# Changing a nanobody against a PRD domain-containing protein from Lactobacillaceae

Target: MAVGVTTIIKEVEDLVKDYFHTEFDEQSLNYYRFITHLKFFAQRILLGKHYDDDEDADLLKTLQVRYAKPYACTLKIQAFIQTKYHFEINNSELLYLTVHINRLVRNL

Starting nanobody, numbered sequentially along the chain: QVQLVESGGGLVQAGGSLRLSCAASGRTFSINDMGWFRQAPGKEREIVGAIILAIDFAYYADSVRGRVTISRDYAQNTVYLQMNSLKPEDTAVYYCAAKLYGRGSSLTKPEYVDYWGQGTQVTVSS

Here is the predicted structure of the unmutated complex.
């Protein structure tokens, strides 16, 4: 079954909403940036495209300590995507999902 | 379209300090990371440091850690590179770089850069 970009965006957005028990302000710049990131993330999943992430491990370790709850949400996204779409989520993908989720939810 | 303009380069004596500026214009809301690369004669362009704008988080290459600081001015869409304790080996052309939202990479390699500035020469004399 072909899976469209829109389907992946909705699935990931729902995971974040469920994890934080919240709705998002769809008129905000943070929401626009998050959805834009998810669009390109979904495209990479469908194309099987990966970035080189060999320099990102230390940066990710720093962010996972500082932004533990957004990082934990990112790990649930990782598990879902790897199970359903068979796309390996590497350190750079975890890093920027965590950044975007943190900015989206940081006042909760 | 994003335009990046560097300034603040020049000649400085070893042990001195210099502050580079990078002013961004155009579709600046699309920028996720900004940073600085440098290229010495005969060498590859290398990361100096970058800032993830969304969370004001700066990261640096090991070769310059502790000697440089990246900061920003939100009102002017400008990122600064403060360089201290300069050495002759810091002599290079310094390039401002920007990465847009949506890419899954950090701003650590030249191939992940979406927009470059023109570059500004920094020369550190003994």
């Amino acid at each position: 079954m072909a899976v469209g970009v829109t389907t992946i965006i909705k699935e990931v957005e729902d995971l974040v909403k469920d994890y934080f028990h919240t709705e998002f302000d769809e008129q905000s710049l943070n929401y626009y940036r998050f959805i834009t990131h998810l669009k390109f993330f979904a495209q990479r999943i469908l194309l099987g495209k990966h970035y080189d992430d060999d320099e990102d491990a230390d940066l990710l370790k720093t962010l996972q300590v500082r932004y533990a709850k957004p990082y934990a949400c990112t790990l649930k996204i990782q598990a879902f995507i790897q199970t359903k779409y068979h796309f390996e989520i590497n350190n750079s993908e975890l890093l920027y999902l965590t950044v975007h989720i943190n900015r989206l939810v940081r006042n909760l | 379209q994003v335009q990046l303009v560097e300034s603040g380069g020049g000649l400085v004596q070893a042990g001195g300090s210099l502050r580079l500026s990078c002013a961004a214009s155009g579709r600046t809301f699309s920028i996720n990371d900004m940073g600085w690369f440098r290229q010495a004669p005969g060498k590859e362009r290398e990361i100096v440091g970058a800032i993830i704008l969304a969370i004001d988080f700066a990261y640096y290459a090991d070769s310059v850690r502790g000697r440089v600081t990246i900061s920003r001015d939100y009102a002017q869409n400008t990122v600064y590179l403060q360089m201290n304790s300069l050495k002759p080996e810091d002599t290079a052309v310094y390039y401002c770089a920007a990465k847009l939202y949506g890419r899954g990479s950090s701003l650590t390699k030249p191939e992940y850069v979406d927009y470059w500035g023109q570059g500004t020469q920094v020369t550190v004399s003994s």

Every structure here is a computed model, and every binding outcome is a prediction rather than a measurement.

## CDR3 and its neighboring loops

Design 1 makes S105A and Y112R in CDR3. Both old residues rest on target Tyr51, and Tyr112 also hydrogen-bonds to the backbone of target Asp52. With these changes, predicted affinity stays about where it was, so the starting nanobody remains the incumbent, the best design so far. Ala105 keeps its contact, while Arg112 only grazes the target. New hydrogen bonds from binder residues 104, 106 and 108 may compensate.

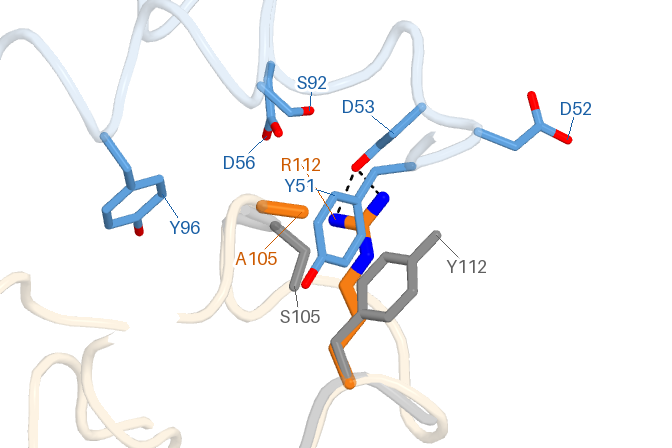
S105A and Y112R near target Tyr51 and Asp52, with old side chains gray, new ones orange and target residues blue. Throughout, dashed lines are the polar contacts of just the one model drawn; some don't hold up in repeat predictions, and the text doesn't count them.

Design 2 pairs D33N with S105F. Asp33, in CDR1, packs against and hydrogen-bonds to target Tyr96, while Ser105 touches target Tyr51. The variant is predicted to bind far less tightly than the incumbent. No reliable pose emerges, and either change could be responsible.

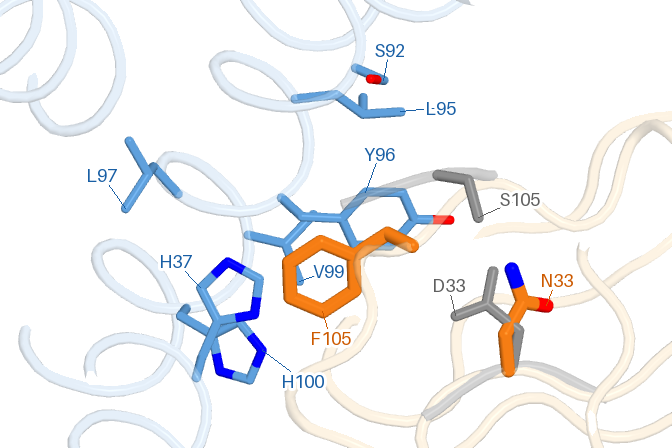
D33N and S105F overlaid on the incumbent's pose, near target Leu95, Tyr96 and His100.

Design 3 combines G104E and S106Y. The Gly104 backbone hydrogen-bonds to target Ser92, and Ser106 bonds to target Asp56 and touches Tyr96. The pair makes for a much worse predicted binder. Its placement is uncertain, though two large side chains might crowd this stretch of CDR3.

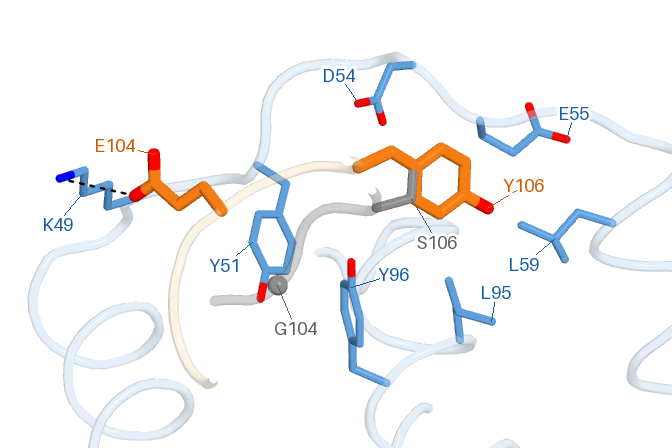
G104E and S106Y near target Tyr51, Asp54 and Tyr96.

Design 4 tests Y101R. Tyr101, in CDR3, lies against target Arg33 and His100 and hydrogen-bonds to that arginine. Swapping in Y101R is expected to leave a far weaker binder. The model finds no convincing pose, plausibly because target Arg33 repels the added positive charge.

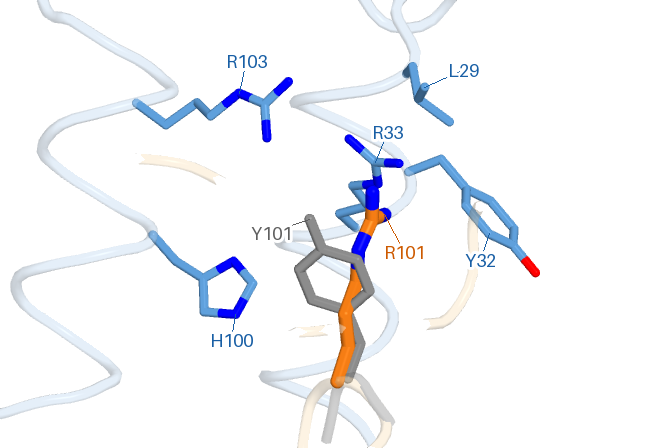
Y101R overlaid on the incumbent's pose, near target Arg33, His100 and Arg103.

Design 5 makes S106M, replacing the serine that meets target Asp56 and Tyr96. The modeled change appears to enhance binding, and this design becomes the incumbent. Met106 trades those contacts for packing on target Asp54 and Leu95. Binder Ile52 also reaches Leu95, and the Gly104 backbone gains a bond to the backbone of target Glu93. A flexible, nonpolar side chain probably covers the leucine better than serine can.

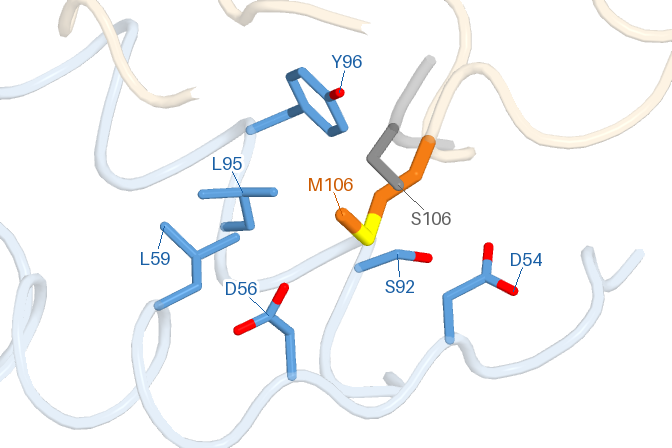
S106M near target Asp54, Asp56, Leu95 and Tyr96.

Design 6 joins I55M and M106P. Ile55, in CDR2, packs against target Tyr67 and Val99, and Met106 against target Asp54 and Leu95. Predicted binding is severely impaired, with no dependable pose. Proline could distort CDR3 and lose methionine's reach, but I55M may also contribute.

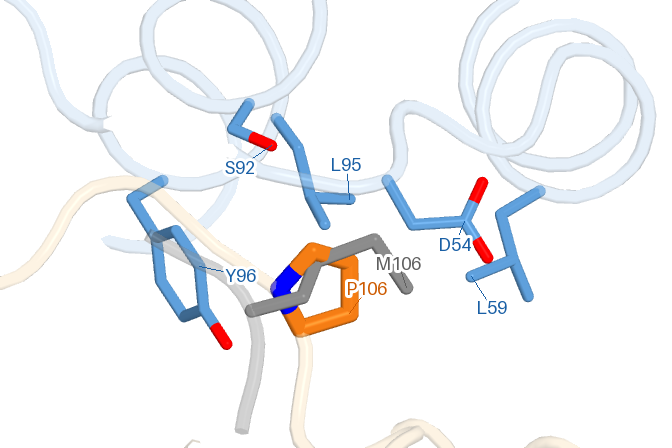
M106P near target Asp54 and Leu95.

## The middle of CDR3

Design 7 makes G104S, where the glycine backbone bonds to target Ser92 and Glu93. With this change, predicted affinity falls. Ser104 keeps the Ser92 bond and both touches and hydrogen-bonds to Glu93, but the backbone-to-backbone bond disappears. Even a small side chain may disturb the loop's close approach.

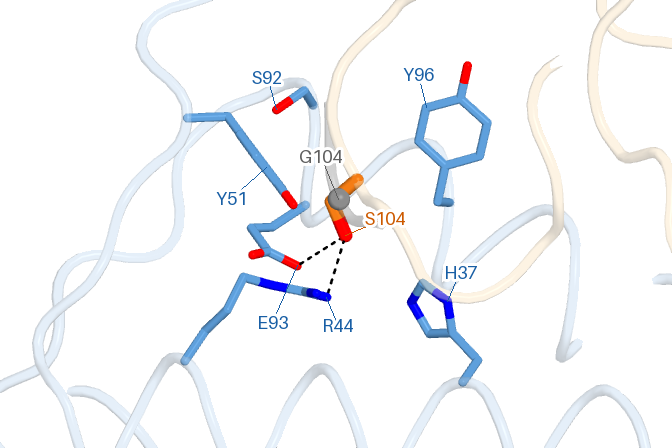
G104S near target Ser92 and Glu93.

Design 8 tries Y101S, removing the ring that lies against target Arg33 and His100. The modeled complex holds about as tightly as the incumbent's, which is retained. Ser101 makes only faint contact, while binder Phe29 gains target Tyr32 and binder Asn32 bonds to target His100. The ring seems dispensable here, suggesting that Y101R suffers from arginine itself.

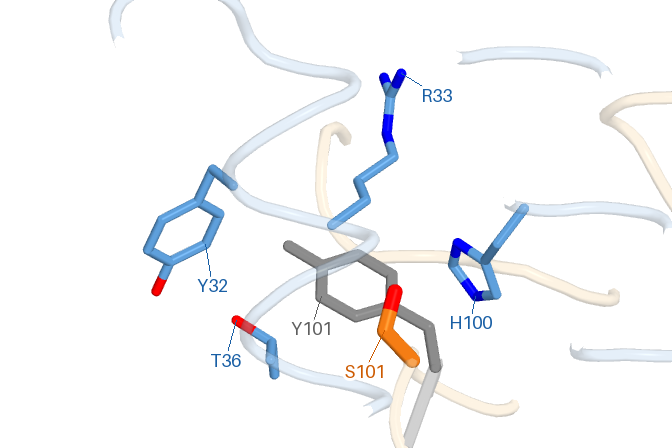
Y101S near target Arg33, Thr36 and His100.

Design 9 couples A54V with G104E. Ala54, in CDR2, touches target Arg103, and Gly104 bonds to target Ser92 and Glu93. Together they make for a far worse predicted binder, without a credible pose. Glutamate beside target Glu93 is a reasonable suspect, although neither change is tested alone.

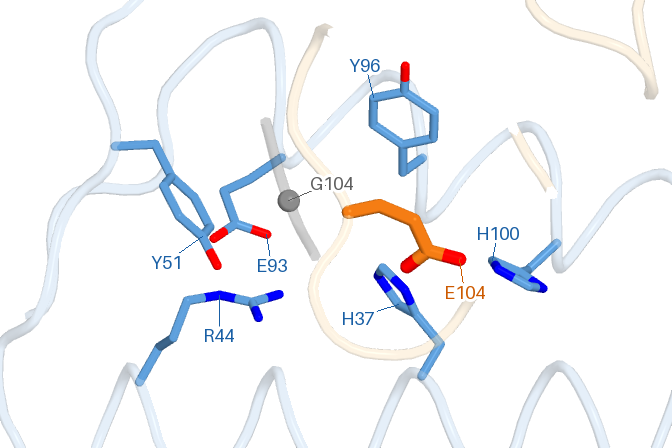
G104E overlaid on the incumbent's pose, near target Arg44 and Glu93.

## Around the target's Tyr51 loop and Tyr96

Design 10 makes S105M and T108R. Ser105 touches target Tyr51, while Thr108 packs against and hydrogen-bonds to target Asp54. Swapping these in is expected to leave a weaker binder. Met105 retains Tyr51, and Arg108 loses the hydrogen bond but forms a salt bridge to target Asp56. An exposed ion pair may not repay the cost of ordering a long side chain.

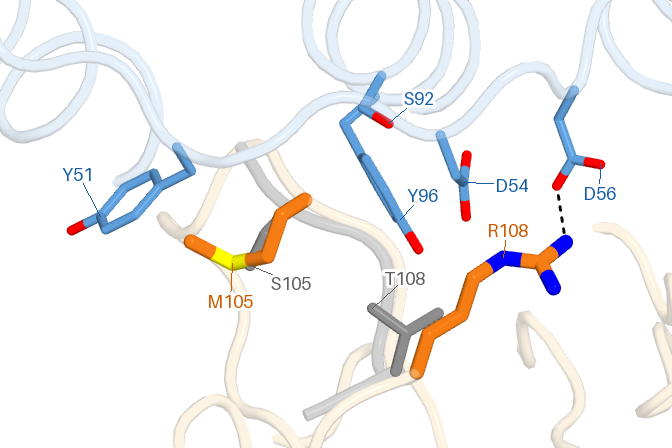
S105M and T108R near target Tyr51, Asp54 and Asp56.

Design 11 puts S105K and T108S at the same positions, facing target Tyr51 and Asp54. In the model, they appear to impair binding greatly. Lys105 adds a salt bridge to target Glu55 and a bond to the Asp53 backbone, but Ser108 lets go of Asp54. The binder also loses its Gly104 bond to target Glu93 and its Tyr112 packing on target Tyr51, losses that may outweigh the gains.

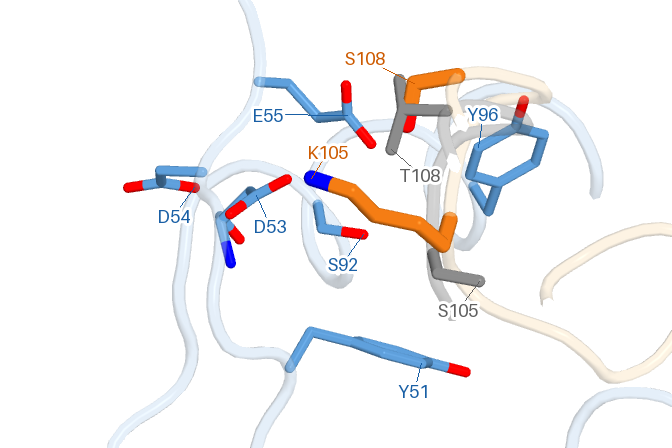
S105K and T108S near target Tyr51, Asp53, Asp54 and Glu55.

Design 12 introduces N32K and D33K in CDR1. Both old residues touch target Tyr96, and Asp33 hydrogen-bonds to it. Computed binding is badly impaired. The nanobody adopts a different pose, with Lys33 pairing with target Glu55 and Asp56 and Lys32 finding no stable partner. The added positive charge may draw CDR1 toward this acidic patch.

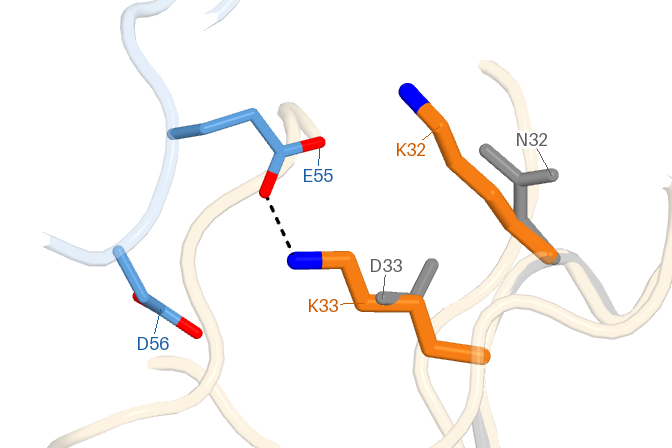
N32K and D33K with the two binders superposed, near target Glu55 and Asp56.

Design 13 makes S105D alone, again beside target Tyr51. With it, predicted affinity drops. Asp105 keeps that contact, but binder Asn32 leaves target Tyr96 and binder Tyr101 leaves target His100. Another negative charge probably sits poorly near this aspartate-rich target loop.

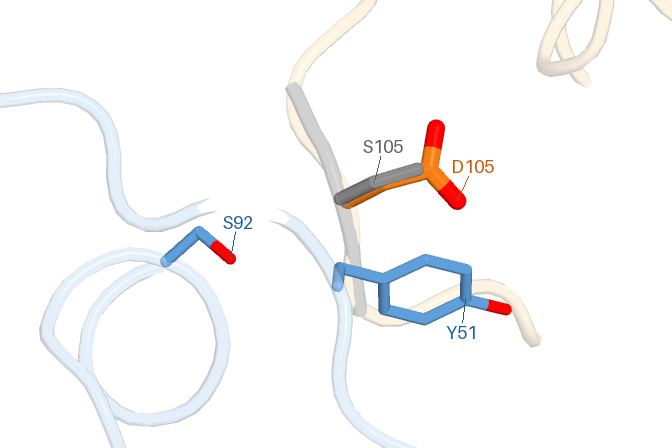
S105D near target Tyr51 and Ser92.

## CDR3 along the target's helices

Design 14 tests G104N, at the glycine bonded to target Ser92 and Glu93. The variant is predicted to bind much less tightly than the incumbent. Asn104 hydrogen-bonds to both residues and packs against target Arg44 and Glu93. Like serine, however, it loses the backbone-to-backbone bond, suggesting that glycine's fit matters more than extra contacts.

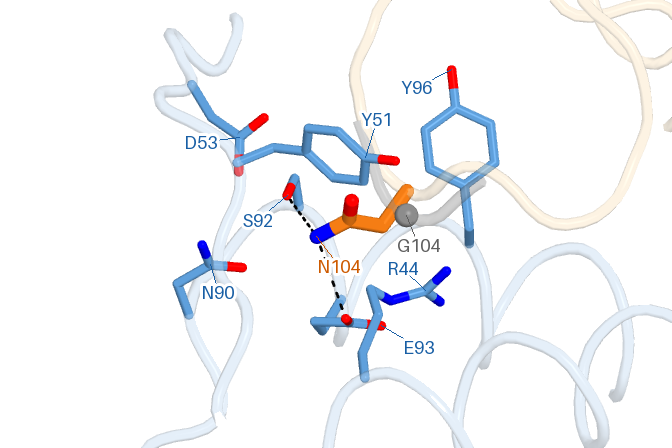
G104N near target Arg44, Ser92 and Glu93.

Design 15 makes L107V, shortening a residue that only brushes target Tyr96. This makes for a far worse predicted binder. Val107 has no lasting target contact, while binder Met106 gains target Leu59 and Tyr96. The contacts do not explain so large a loss, but leucine may support the shape of CDR3.

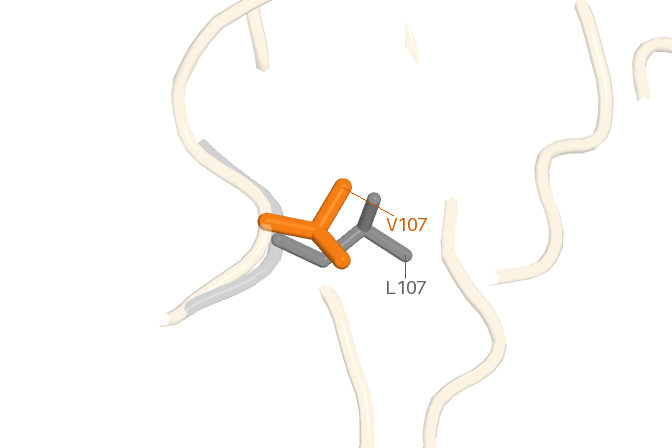
L107V, with no target residue close enough to draw.

Design 16 combines Y101R and M106E. Tyr101 packs against target Arg33 and His100, and Met106 against target Asp54 and Leu95. Swapping in the pair is expected to leave a much weaker binder, and no trustworthy pose results. Y101R already fares badly alone, so the cost of glutamate near target Asp54 remains unknown.

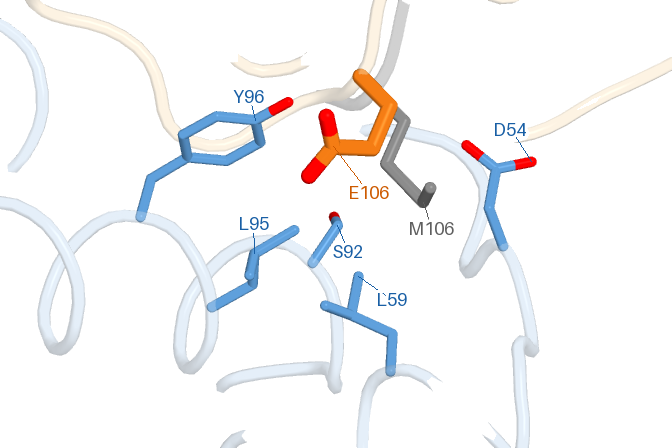
M106E overlaid on the incumbent's pose, near target Asp54 and Leu95.

## The CDR2 and CDR1 edges and the CDR3 center

Design 17 makes F57L and S105V. Phe57, in CDR2, lies against target Asp56, Asp58 and Leu59, and Ser105 against target Tyr51. As modeled, the pair appears to enhance binding, making a new incumbent. Leu57 packs on target Leu59 and Thr62, while Val105 adds target Asp53 to its Tyr51 contact. Leucine may suit this helix better than a ring against aspartates, but neither change can take sole credit. The gain comes despite losing the Gly104 bond to target Glu93, so that bond alone cannot explain the preference for glycine.

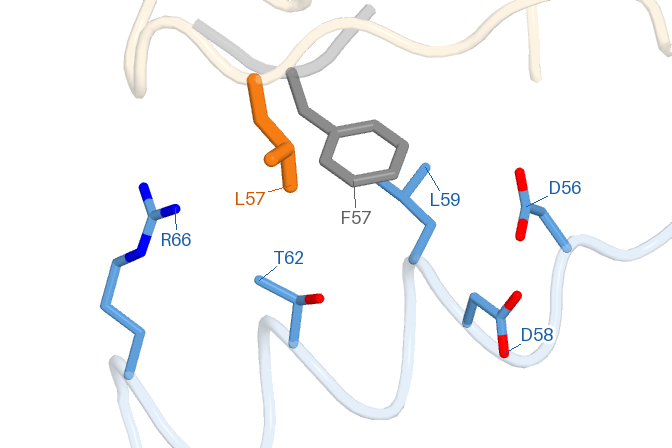
F57L near target Asp56, Asp58, Leu59 and Thr62.

Design 18 combines G102W with V105S, restoring the original serine. The Gly102 backbone bonds to target Arg44, and Val105 touches target Tyr51 and Asp53. Predicted binding is improved, and this design takes over as incumbent. Trp102 keeps the Arg44 bond, adds a backbone bond to target His37 and packs against target Thr36 and Phe40. Ser105 retains only Tyr51. The large ring covering new surface is the likelier source of the gain, though it is not tested alone.

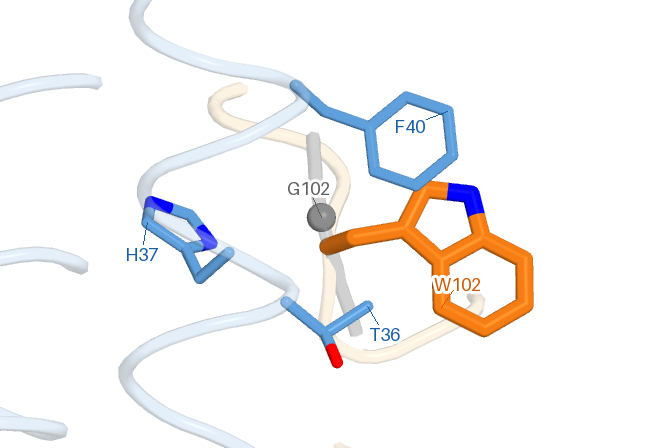
G102W near target Thr36, His37 and Phe40.

Design 19 pairs F29L with Y59A. Phe29, in CDR1, packs on target Leu29 and bonds through its backbone to target Arg33. Tyr59, in CDR2, lightly touches target Asp56, Leu59 and Tyr96. With these changes, predicted affinity falls sharply, and the incumbent stands. Leu29 in the binder keeps only the backbone bond, Ala59 touches target Asp56, and binder Met106 loses target Leu95. Lost nonpolar packing is a plausible cause.

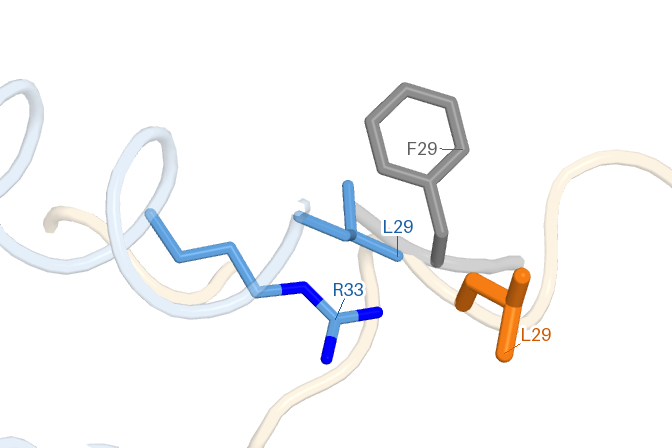
F29L near target Leu29 and Arg33.

## What this target wants from a binder

The best design overall is design 18, which carries F57L, G102W and S106M. It has a confidently modeled interface and is predicted to bind far better than the starting nanobody.

Final sequence: QVQLVESGGGLVQAGGSLRLSCAASGRTFSINDMGWFRQAPGKEREIVGAIILAIDLAYYADSVRGRVTISRDYAQNTVYLQMNSLKPEDTAVYYCAAKLYWRGSMLTKPEYVDYWGQGTQVTVSS

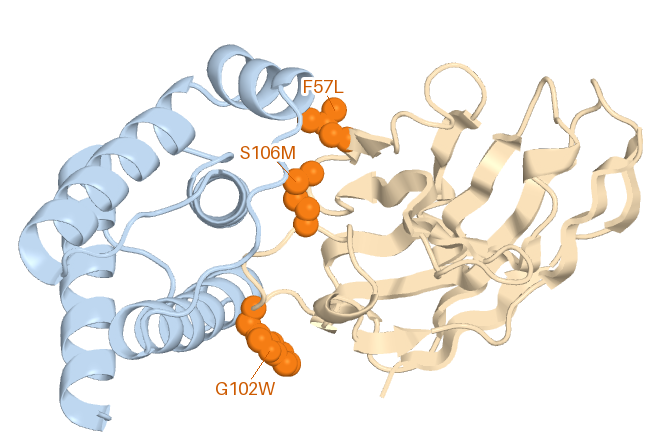
The final complex, with the target pale blue, the binder pale orange and the changed side chains as orange spheres.

The predictions favor nonpolar side chains on the target's helices. Binder Met106, the only gain shown in isolation, covers target Leu95. Binder Trp102 lies on target Thr36 and Phe40, and binder Leu57 on target Leu59 and Thr62. Retained packing comes from binder Phe29 on target Leu29, Ile52 on target Leu59, Leu95 and Tyr96, and Ile55 on target Tyr67 and Val99.

They also favor keeping binder Gly104 against target Ser92 and Glu93, Leu107 in CDR3, and a small, uncharged residue at 105. Binder Asp33 holds target Tyr96 in the best design, while Thr108 and Lys109 meet the acidic loop. Position 101 accepts tyrosine or, where tested, serine.

The predictions disfavor arginine at binder position 101, a side chain at 104, aspartate at 105 and paired lysines at 32 and 33. Although the target offers an acidic patch, every design that builds a new salt bridge to it is predicted to bind worse.